Worked questions on a designed minibinder for ribosomal protein bS6

The target is the small ribosomal subunit protein bS6 from Hippea; the sequence shown may be one domain of it.

Target sequence: MRYYELLYIVRPTMGEDELKAFIEGVAERIKAEGGEILKNEVWQKRSLAYPIKKFKQGYYILVHYKSEADTPKRIEEFLRLKEDVLRFITTYMLKKDIKVYENKKEEDGKSE

Starting binder sequence: QRRRERLALRIRRLIIRQMLENGGSGIIEIDPEDFPDYSEDDVAEVARMGAIELYDPFTRDELRELLAEVERELEEAAQ

The predicted pose of the binder on its target:
Amino acid sequence: MRYYELLYIVRPTMGEDELKAFIEGVAERIKAEGGEILKNEVWQKRSLAYPIKKFKQGYYILVHYKSEADTPKRIEEFLRLKEDVLRFITTYMLKKDIKVYENKKEEDGKSE
Amino acid sequence: QRRRERLALRIRRLIIRQMLENGGSGIIEIDPEDFPDYSEDDVAEVARMGAIELYDPFTRDELRELLAEVERELEEAAQ
Repeated sequence: MRYYELLYIVRPTMGEDELKAFIEGVAERIKAEGGEILKNEVWQKRSLAYPIKKFKQGYYILVHYKSEADTPKRIEEFLRLKEDVLRFITTYMLKKDIKVYENKKEEDGKSE
Repeated sequence: QRRRERLALRIRRLIIRQMLENGGSGIIEIDPEDFPDYSEDDVAEVARMGAIELYDPFTRDELRELLAEVERELEEAAQ
């Protein structure tokens, strides 16, 4: 098990309800592939460094999850098929963020 | 500002090196301990933007050219 950060960009023309449904759908797929969601949010709406599919902006979605090593590749294969996804990348999660989730896990365990 | 630009160059160099070493198939890893003179939040943001901007549009030859340019810029900043 390792901690991963997924950052992906979706087209800026998604409506609010459509976007919410989309980011939840990606999280459900991560769970279906054995991942545990730790964070799933719109990070920013930003201008792109260069146009992608003629869009100059995108919604940047940040997902933190914990999974086995083969999950990230399966999720990226899923995202590659989504027309609304402009770019994506998975990186290893930073130690500072891992500490946050490990501390939250300890706090939740104490409440029971 | 020049301090944040230097951070961006150092991280860009690291990401390009990892992409070239892994043949484009490895997961990028940034260790904030390699950048102790910057906050972890700054390192995280610069790494996110640097990684996603480099991942898809560049060939290996283009990545080698970008690496050489980044290394030259870092050498000039050190003089």

Every structure and every outcome below is computed, not measured: the effect of each sequence change is inferred from how well a structure prediction model rates the interface.

Start with two edits made together, I28N/R48Q. In the starting design, which is the first reference, the binder's Ile28 lies in a loop, where it touches target Thr91 and pairs backbone to backbone with target Tyr92. The binder's Arg48, on helix 2, forms a salt bridge with target Glu5 and lies against target Leu7, Trp43 and Leu62. Does I28N/R48Q strengthen or weaken the predicted complex with the target? Weakens it, by a large predicted margin. The model no longer places the binder with confidence, so there are no new contacts to read. One likely factor is that Gln48 has no charge with which to answer Glu5, but the two edits are not separated here. The reference is unchanged.

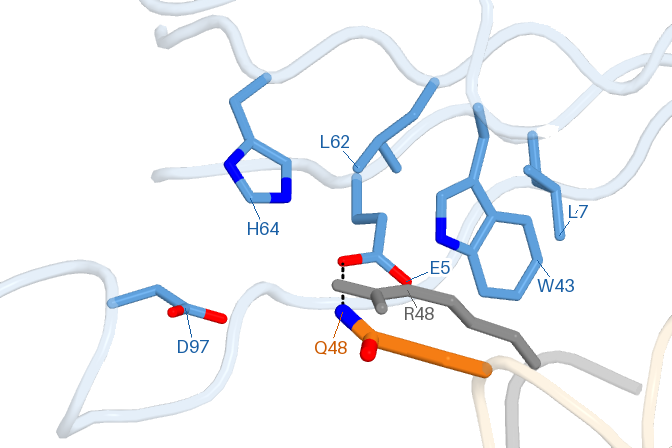
Close-up of R48Q, with the old side chain gray, the new one orange, and target residues including Glu5, Leu7, Trp43 and Leu62 blue. Each close-up shows one of several predicted models, with close polar atoms joined by dashes; the description keeps to bonds found in a majority of the models.

Consider D41E. The binder's Asp41 is on helix 2 and forms a salt bridge with target Lys96. Does the edit raise, lower, or preserve predicted binding to the target? Lowers it. Glu41 has the same charge and still pairs with Lys96, so the loss does not come from a missing partner at this position. Elsewhere, the salt bridge between the binder's Glu45 and target Arg46 is no longer seen. The extra length of Glu may disturb the fit nearby, though that is only an inference. Asp41 stays.

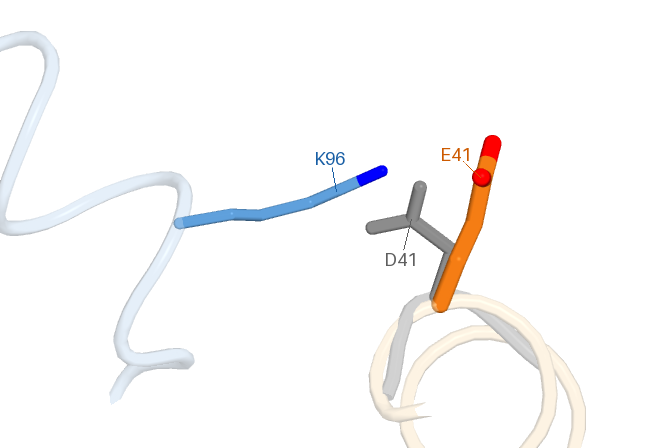
Close-up of D41E, with the old binder laid onto the new pose and target Lys96 drawn.

Next is P57M. The binder's Pro57 sits in the loop after helix 2 and has no steady contact with the target. Answer with up, down, or flat: how does the P57M variant affect predicted binding? Up. Met57 now reaches target Tyr50 and Arg87. The neighboring Asp56 changes partner as well, giving up its salt bridge with target Arg87 for one with target Arg80. A likely reason for the gain is that a long, nonpolar side chain adds contact where there was none. P57M is carried forward, and the design containing it becomes the reference.

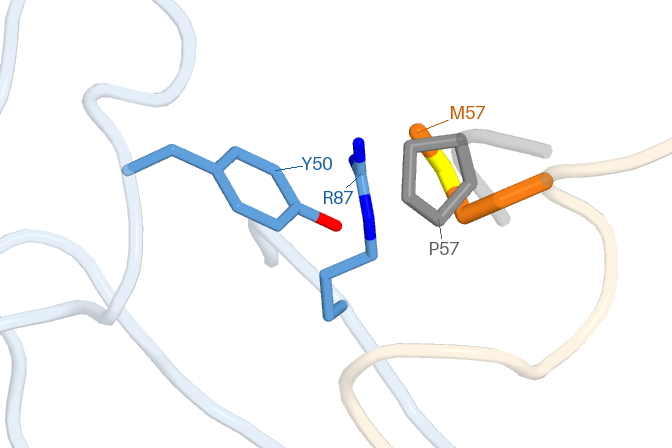
Close-up of P57M, with target Tyr50 and Arg87 drawn.

The binder's Ile27 is a loop residue that rests against target Tyr4, Pro72, Thr91 and Tyr92. The edit is I27V, which trims the side chain slightly. Is predicted binding to the target worse or better with I27V? Worse. Val27 keeps all four neighbors and adds target Thr90, while the binder's Ile28 gains contact with target Ile89 and a backbone pairing with Thr90. Against that, the salt bridge from the binder's Glu45 to target Arg46 disappears. The smaller side chain may fill its site less well, but the list of contacts alone would not have foretold the result. Ile27 stays.

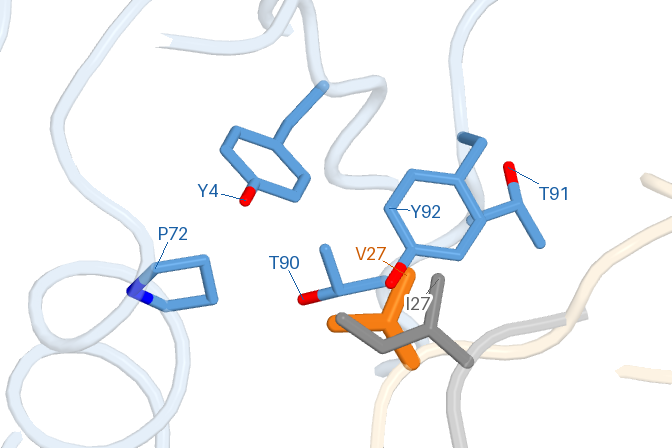
Close-up of I27V, with target Tyr4, Pro72, Thr90, Thr91 and Tyr92 drawn.

Now take Y55R. The binder's Tyr55, in the loop after helix 2, hydrogen-bonds to target Glu76 and lies against target Glu76, Phe88 and Ile89. Is the Y55R variant predicted to be the better binder here? No, predicted worse. Arg55 does form a salt bridge with Glu76 and still touches Ile89, but its contact with Phe88 is gone and it comes close to target Arg80, which carries the same charge. That repulsion, together with the loss of an aromatic ring beside Phe88, plausibly outweighs the new salt bridge. Tyr55 stays.

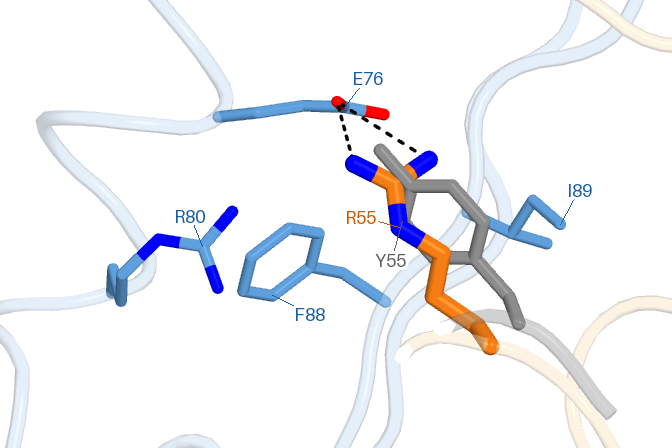
Close-up of Y55R, with target Glu76, Arg80, Phe88 and Ile89 drawn.

The following variant joins two edits, L14D/E53F. The binder's Leu14 is on helix 1 and has no steady contact with the target. The binder's Glu53, on helix 2, touches target Ala49, and its backbone hydrogen-bonds to target Tyr50. Identify the predicted impact of L14D/E53F on the binding strength of this binder. Predicted binding strength increases. Asp14 still makes no steady contact with the target. Phe53 keeps the backbone hydrogen bond and now lies against target Ile9, Leu48, Ala49, Tyr50 and Tyr60. All the new contacts belong to Phe53, whose large nonpolar ring suits such neighbors, yet the edits arrived together and neither can be given sole credit. Both are carried forward into the new reference.

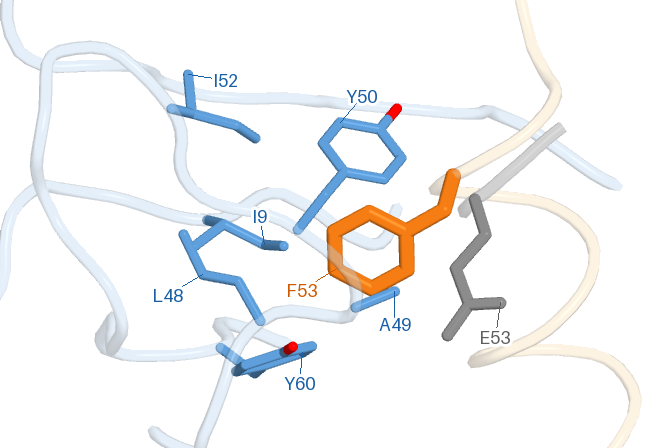
Close-up of E53F, with target residues including Ile9, Leu48, Ala49, Tyr50 and Tyr60 drawn.

Return to the binder's loop residue 28, this time with I28M. In the current reference, Ile28 is held by backbone-to-backbone hydrogen bonding with target Tyr92. Does I28M strengthen or weaken the predicted complex with the target? Weakens it. Met28 keeps the same backbone pairing, and no other change of contact is seen. The contacts therefore do not explain the drop. Ile28 stays.

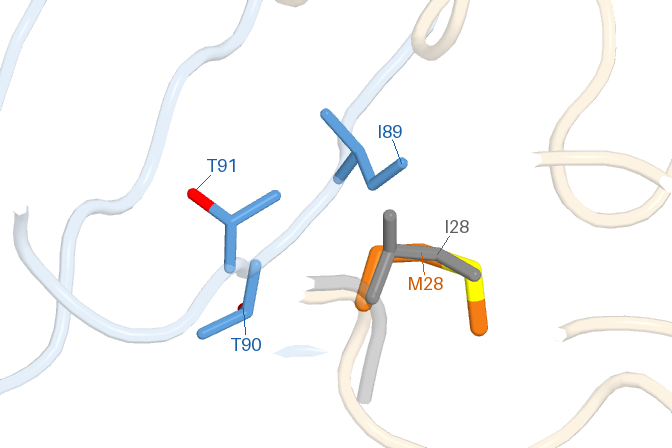
Close-up of I28M, with target Ile89, Thr90 and Thr91 drawn.

Consider I52V/F53E, two neighboring edits on helix 2. The binder's Ile52 lies against target Leu7, Ile9, Arg87, Phe88 and Ile89. The binder's Phe53 covers target Ile9, Leu48, Ala49, Tyr50 and Tyr60, with its backbone hydrogen-bonded to Tyr50. Does the pair raise, lower, or preserve predicted binding? Lowers it, by a large predicted margin. Val52 keeps every neighbor that Ile52 had. Glu53 makes only slight contact with Ala49, Tyr50 and Tyr60, and the backbone hydrogen bond is gone. The binder's Arg48 and Ala51 pick up contacts with target Glu5 and Ile89, without rescuing the prediction. Putting a charged side chain where a nonpolar ring had been is a likely cause, though Val52 may contribute. Neither edit is kept.

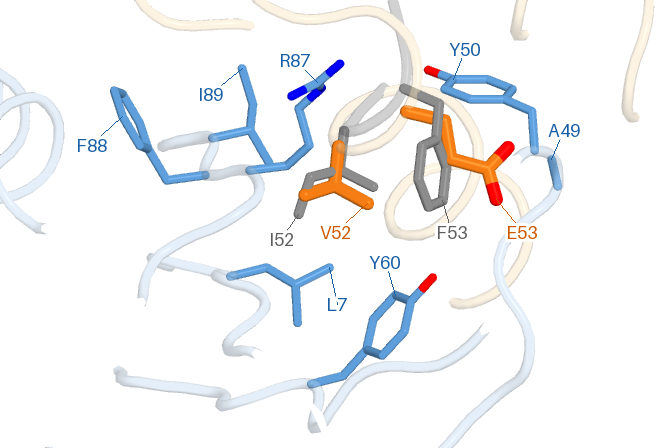
Close-up of I52V/F53E, with target Leu7, Ala49, Tyr50, Tyr60, Arg87, Phe88 and Ile89 drawn.

The binder's Met49, also on helix 2, lies against target Arg46 and Tyr60. The edit is M49S. Answer with up, down, or flat: how does this variant affect predicted binding? Down, and far down. Ser49 has only marginal contact with target Trp43 and Arg46 and none with Tyr60, and the binder's Arg48 loses its contact with target Leu62. A short, polar side chain probably cannot fill the space that Met occupied. Met49 stays.

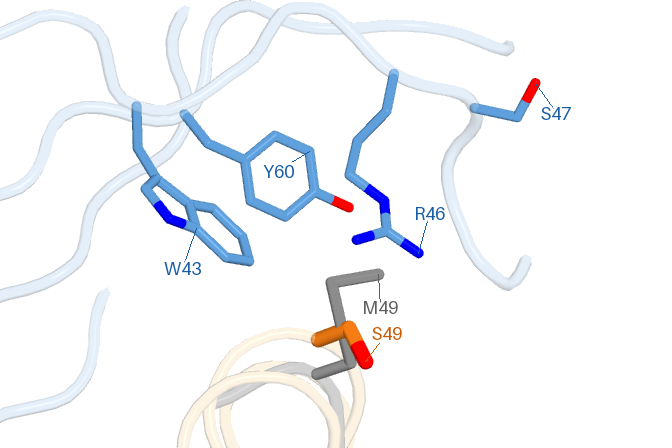
Close-up of M49S, with target Trp43, Arg46, Ser47 and Tyr60 drawn.

Position 55 comes up again with Y55W, which trades one aromatic residue for a larger one. The binder's Tyr55 hydrogen-bonds to target Glu76 and touches Glu76, Phe88 and Ile89. Is predicted binding to the target worse or better with Y55W? Worse, by a large predicted margin. The binder adopts a different pose, in which Trp55 touches target Leu7, Ile9, Tyr60, Arg87, Phe88 and Ile89, and hydrogen-bonds to the backbone of Phe88, while its own backbone hydrogen-bonds to Arg87. That is a longer list than Tyr55 had, but Glu76 is missing from it. The bulkier ring may be incompatible with the original arrangement. Tyr55 stays.

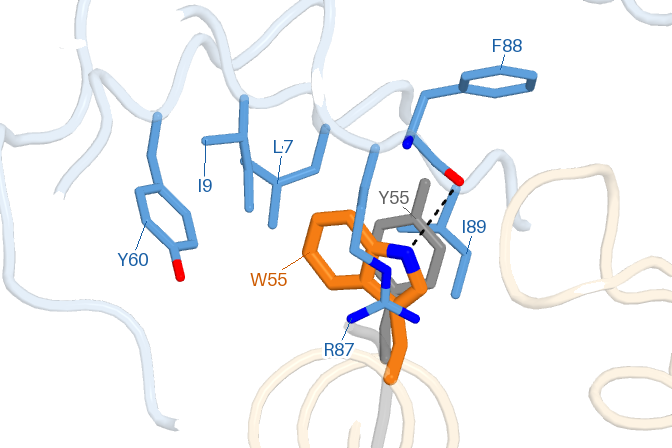
Close-up of Y55W, with the old binder laid onto the new pose and target Leu7, Ile9, Tyr60, Arg87, Phe88 and Ile89 drawn.

Now I52K. The binder's Ile52 on helix 2 still faces target Leu7, Ile9, Arg87, Phe88 and Ile89. Is the I52K variant predicted to be the better binder here? No, predicted far worse. The model offers no trustworthy placement, so the contacts of Lys52 cannot be described. A positive charge set among mostly nonpolar residues, with Arg87 also nearby, is a plausible reason. Ile52 stays.

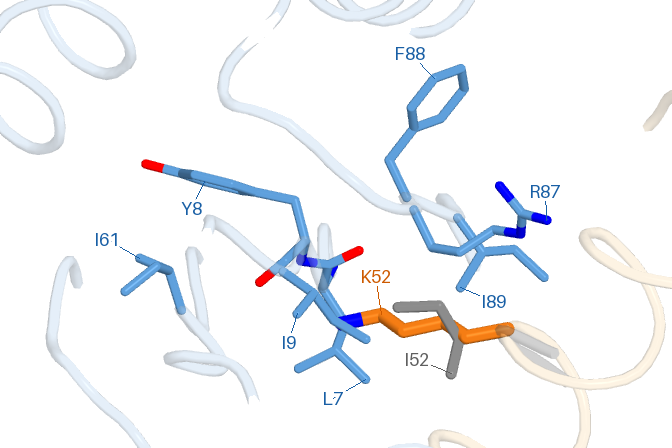
Close-up of I52K, with the variant laid onto the earlier design's pose and target residues including Leu7, Ile9, Arg87, Phe88 and Ile89 drawn.

Two edits again: A51E/D56V. The binder's Ala51, on helix 2, just grazes target Ile89. The binder's Asp56, in the following loop, forms a salt bridge with target Arg80. Identify the predicted impact of A51E/D56V on binding strength. Predicted binding strength decreases, and by a lot. Once more the binder's position becomes uncertain. Val56 has no charge to pair with Arg80, which may be part of the reason, but the share owed to Glu51 is unknown. Neither edit is kept.

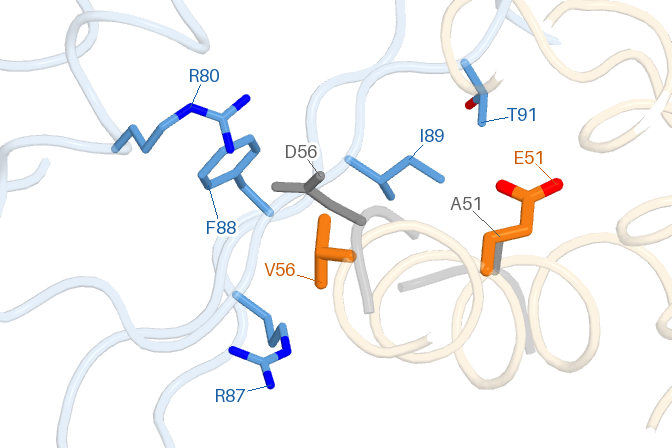
Close-up of A51E/D56V, with the variant laid onto the earlier design's pose and target Arg80, Arg87, Phe88, Ile89 and Thr91 drawn.

What if the side chain at 52 is nonpolar but bigger, as in I52F? The binder's Ile52 has the same five target neighbors as before: Leu7, Ile9, Arg87, Phe88 and Ile89. Does I52F strengthen or weaken the predicted complex? Weakens it, by a large predicted margin. The placement is again too uncertain to yield contacts. Phe is nonpolar, so polarity is not the problem; its greater size is the likelier one. Ile52 stays.

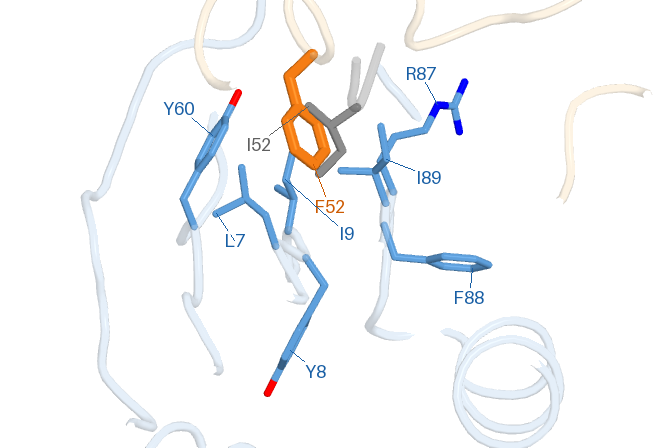
Close-up of I52F, with target residues including Leu7, Ile9, Arg87, Phe88 and Ile89 drawn.

Consider D56E, which keeps the charge and lengthens the side chain. The binder's Asp56 pairs with target Arg80. Does the edit raise, lower, or preserve predicted binding? Raises it. Glu56 keeps the salt bridge with Arg80, although it also comes near target Glu76, which has the same charge. The extra reach may suit the pairing with Arg80, but the contacts at this position show no clear gain. D56E is carried forward, and the reference now includes it.

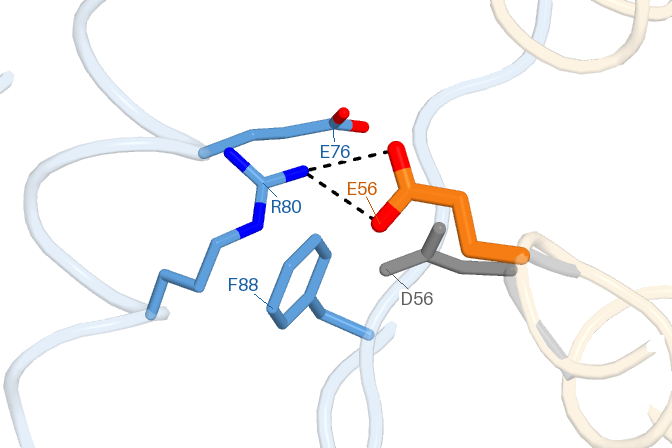
Close-up of D56E, with target Glu76, Arg80 and Phe88 drawn.

Next, F53H. In the updated reference, the binder's Phe53 lies against target Ile9, Leu48, Ala49, Tyr50, Tyr60 and Arg87, and its backbone hydrogen-bonds to Tyr50. Answer with up, down, or flat: how does F53H affect predicted binding? Down, by a large margin. His53 still touches Ala49 and Tyr50 and gains a hydrogen bond to Tyr60, but the contacts with Ile9, Leu48 and Arg87 are gone, as is the backbone hydrogen bond. A smaller, more polar ring probably makes a poorer partner for these nonpolar surfaces. Phe53 stays.

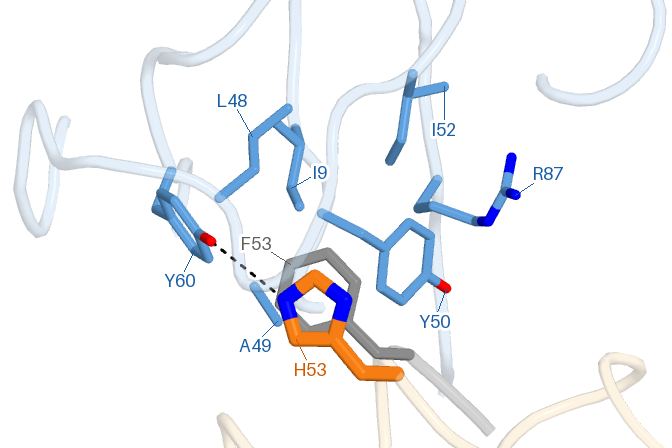
Close-up of F53H, with target residues including Ile9, Leu48, Ala49, Tyr50, Tyr60 and Arg87 drawn.

Two loop edits come together in I27V/I28F. The binder's Ile27 touches target Tyr4, Pro72, Thr91 and Tyr92, and its Ile28 pairs through the backbone with Tyr92. Is predicted binding worse or better with I27V/I28F? Worse, by a large predicted margin. Val27 keeps its neighbors and adds Thr90. Phe28 touches target Ile89 and pairs through the backbone with both Thr90 and Tyr92. The contacts grow in number, so they do not explain the fall, and the two edits are not separated. Both isoleucines stay.

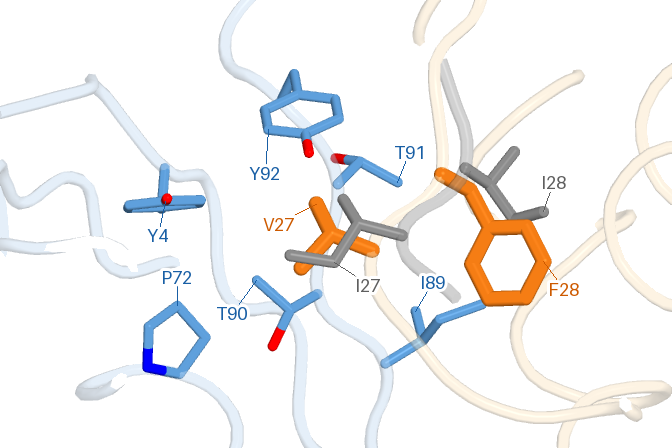
Close-up of I27V/I28F, with target Tyr4, Pro72, Ile89, Thr90, Thr91 and Tyr92 drawn.

Finally, I52P. The binder's Ile52, within helix 2, still lies against target Leu7, Ile9, Arg87, Phe88 and Ile89. Is the I52P variant predicted to be the better binder here? No, predicted far worse. No reliable pose emerges. Proline tends to disrupt helices, and it also brings a smaller side chain than Ile, so either could be at work. Ile52 stays.

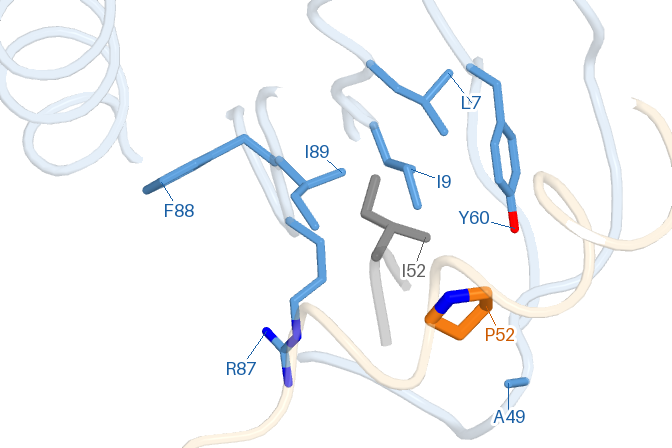
Close-up of I52P, with the variant laid onto the earlier design's pose and target residues including Leu7, Ile9, Arg87, Phe88 and Ile89 drawn.

The best design overall is therefore the reference that includes D56E. It differs from the start by L14D, E53F, D56E and P57M, and it is predicted to bind far better than the starting design.

Final binder sequence: QRRRERLALRIRRDIIRQMLENGGSGIIEIDPEDFPDYSEDDVAEVARMGAIFLYEMFTRDELRELLAEVERELEEAAQ

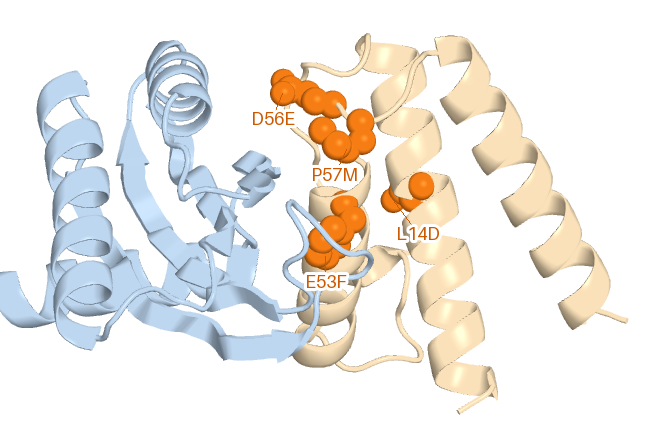
The whole final complex, with the target pale blue, the binder pale orange, and the side chains that differ from the start shown as orange spheres.

What does this target want from a binder? The predictions favor a nonpolar center on helix 2. Position 52, facing target Leu7, Ile9, Phe88 and Ile89, favors Ile: Lys, Phe and Pro each fare far worse, while Val was tried only alongside F53E and remains unsettled. Position 53 favors Phe against target Ile9, Leu48, Ala49, Tyr50 and Tyr60; His does far worse, and Glu does too, though in company with I52V. Position 49 favors the length of Met over the small, polar Ser.

Around that center, the predictions favor Tyr at 55, where it meets both target Glu76 and Phe88; neither Arg nor the larger Trp replaces it well. Position 56 favors an acid facing target Arg80, with Glu ahead of Asp, and Val looks unpromising, though it was tested only with A51E. At 57, Met is favored over Pro. At 41, Asp is favored over Glu, even though both pair with target Lys96. Arg48 faces target Glu5 and is probably worth keeping, but its only replacement came together with I28N.

In the loop, Ile is favored at both 27 and 28, for reasons the contacts only partly show. The things to avoid are charge or excess bulk at 52, polar side chains at 49 and 53, and the assumption that more contacts mean a better binder: Y55W and I27V/I28F both add contacts and are both predicted to be far worse.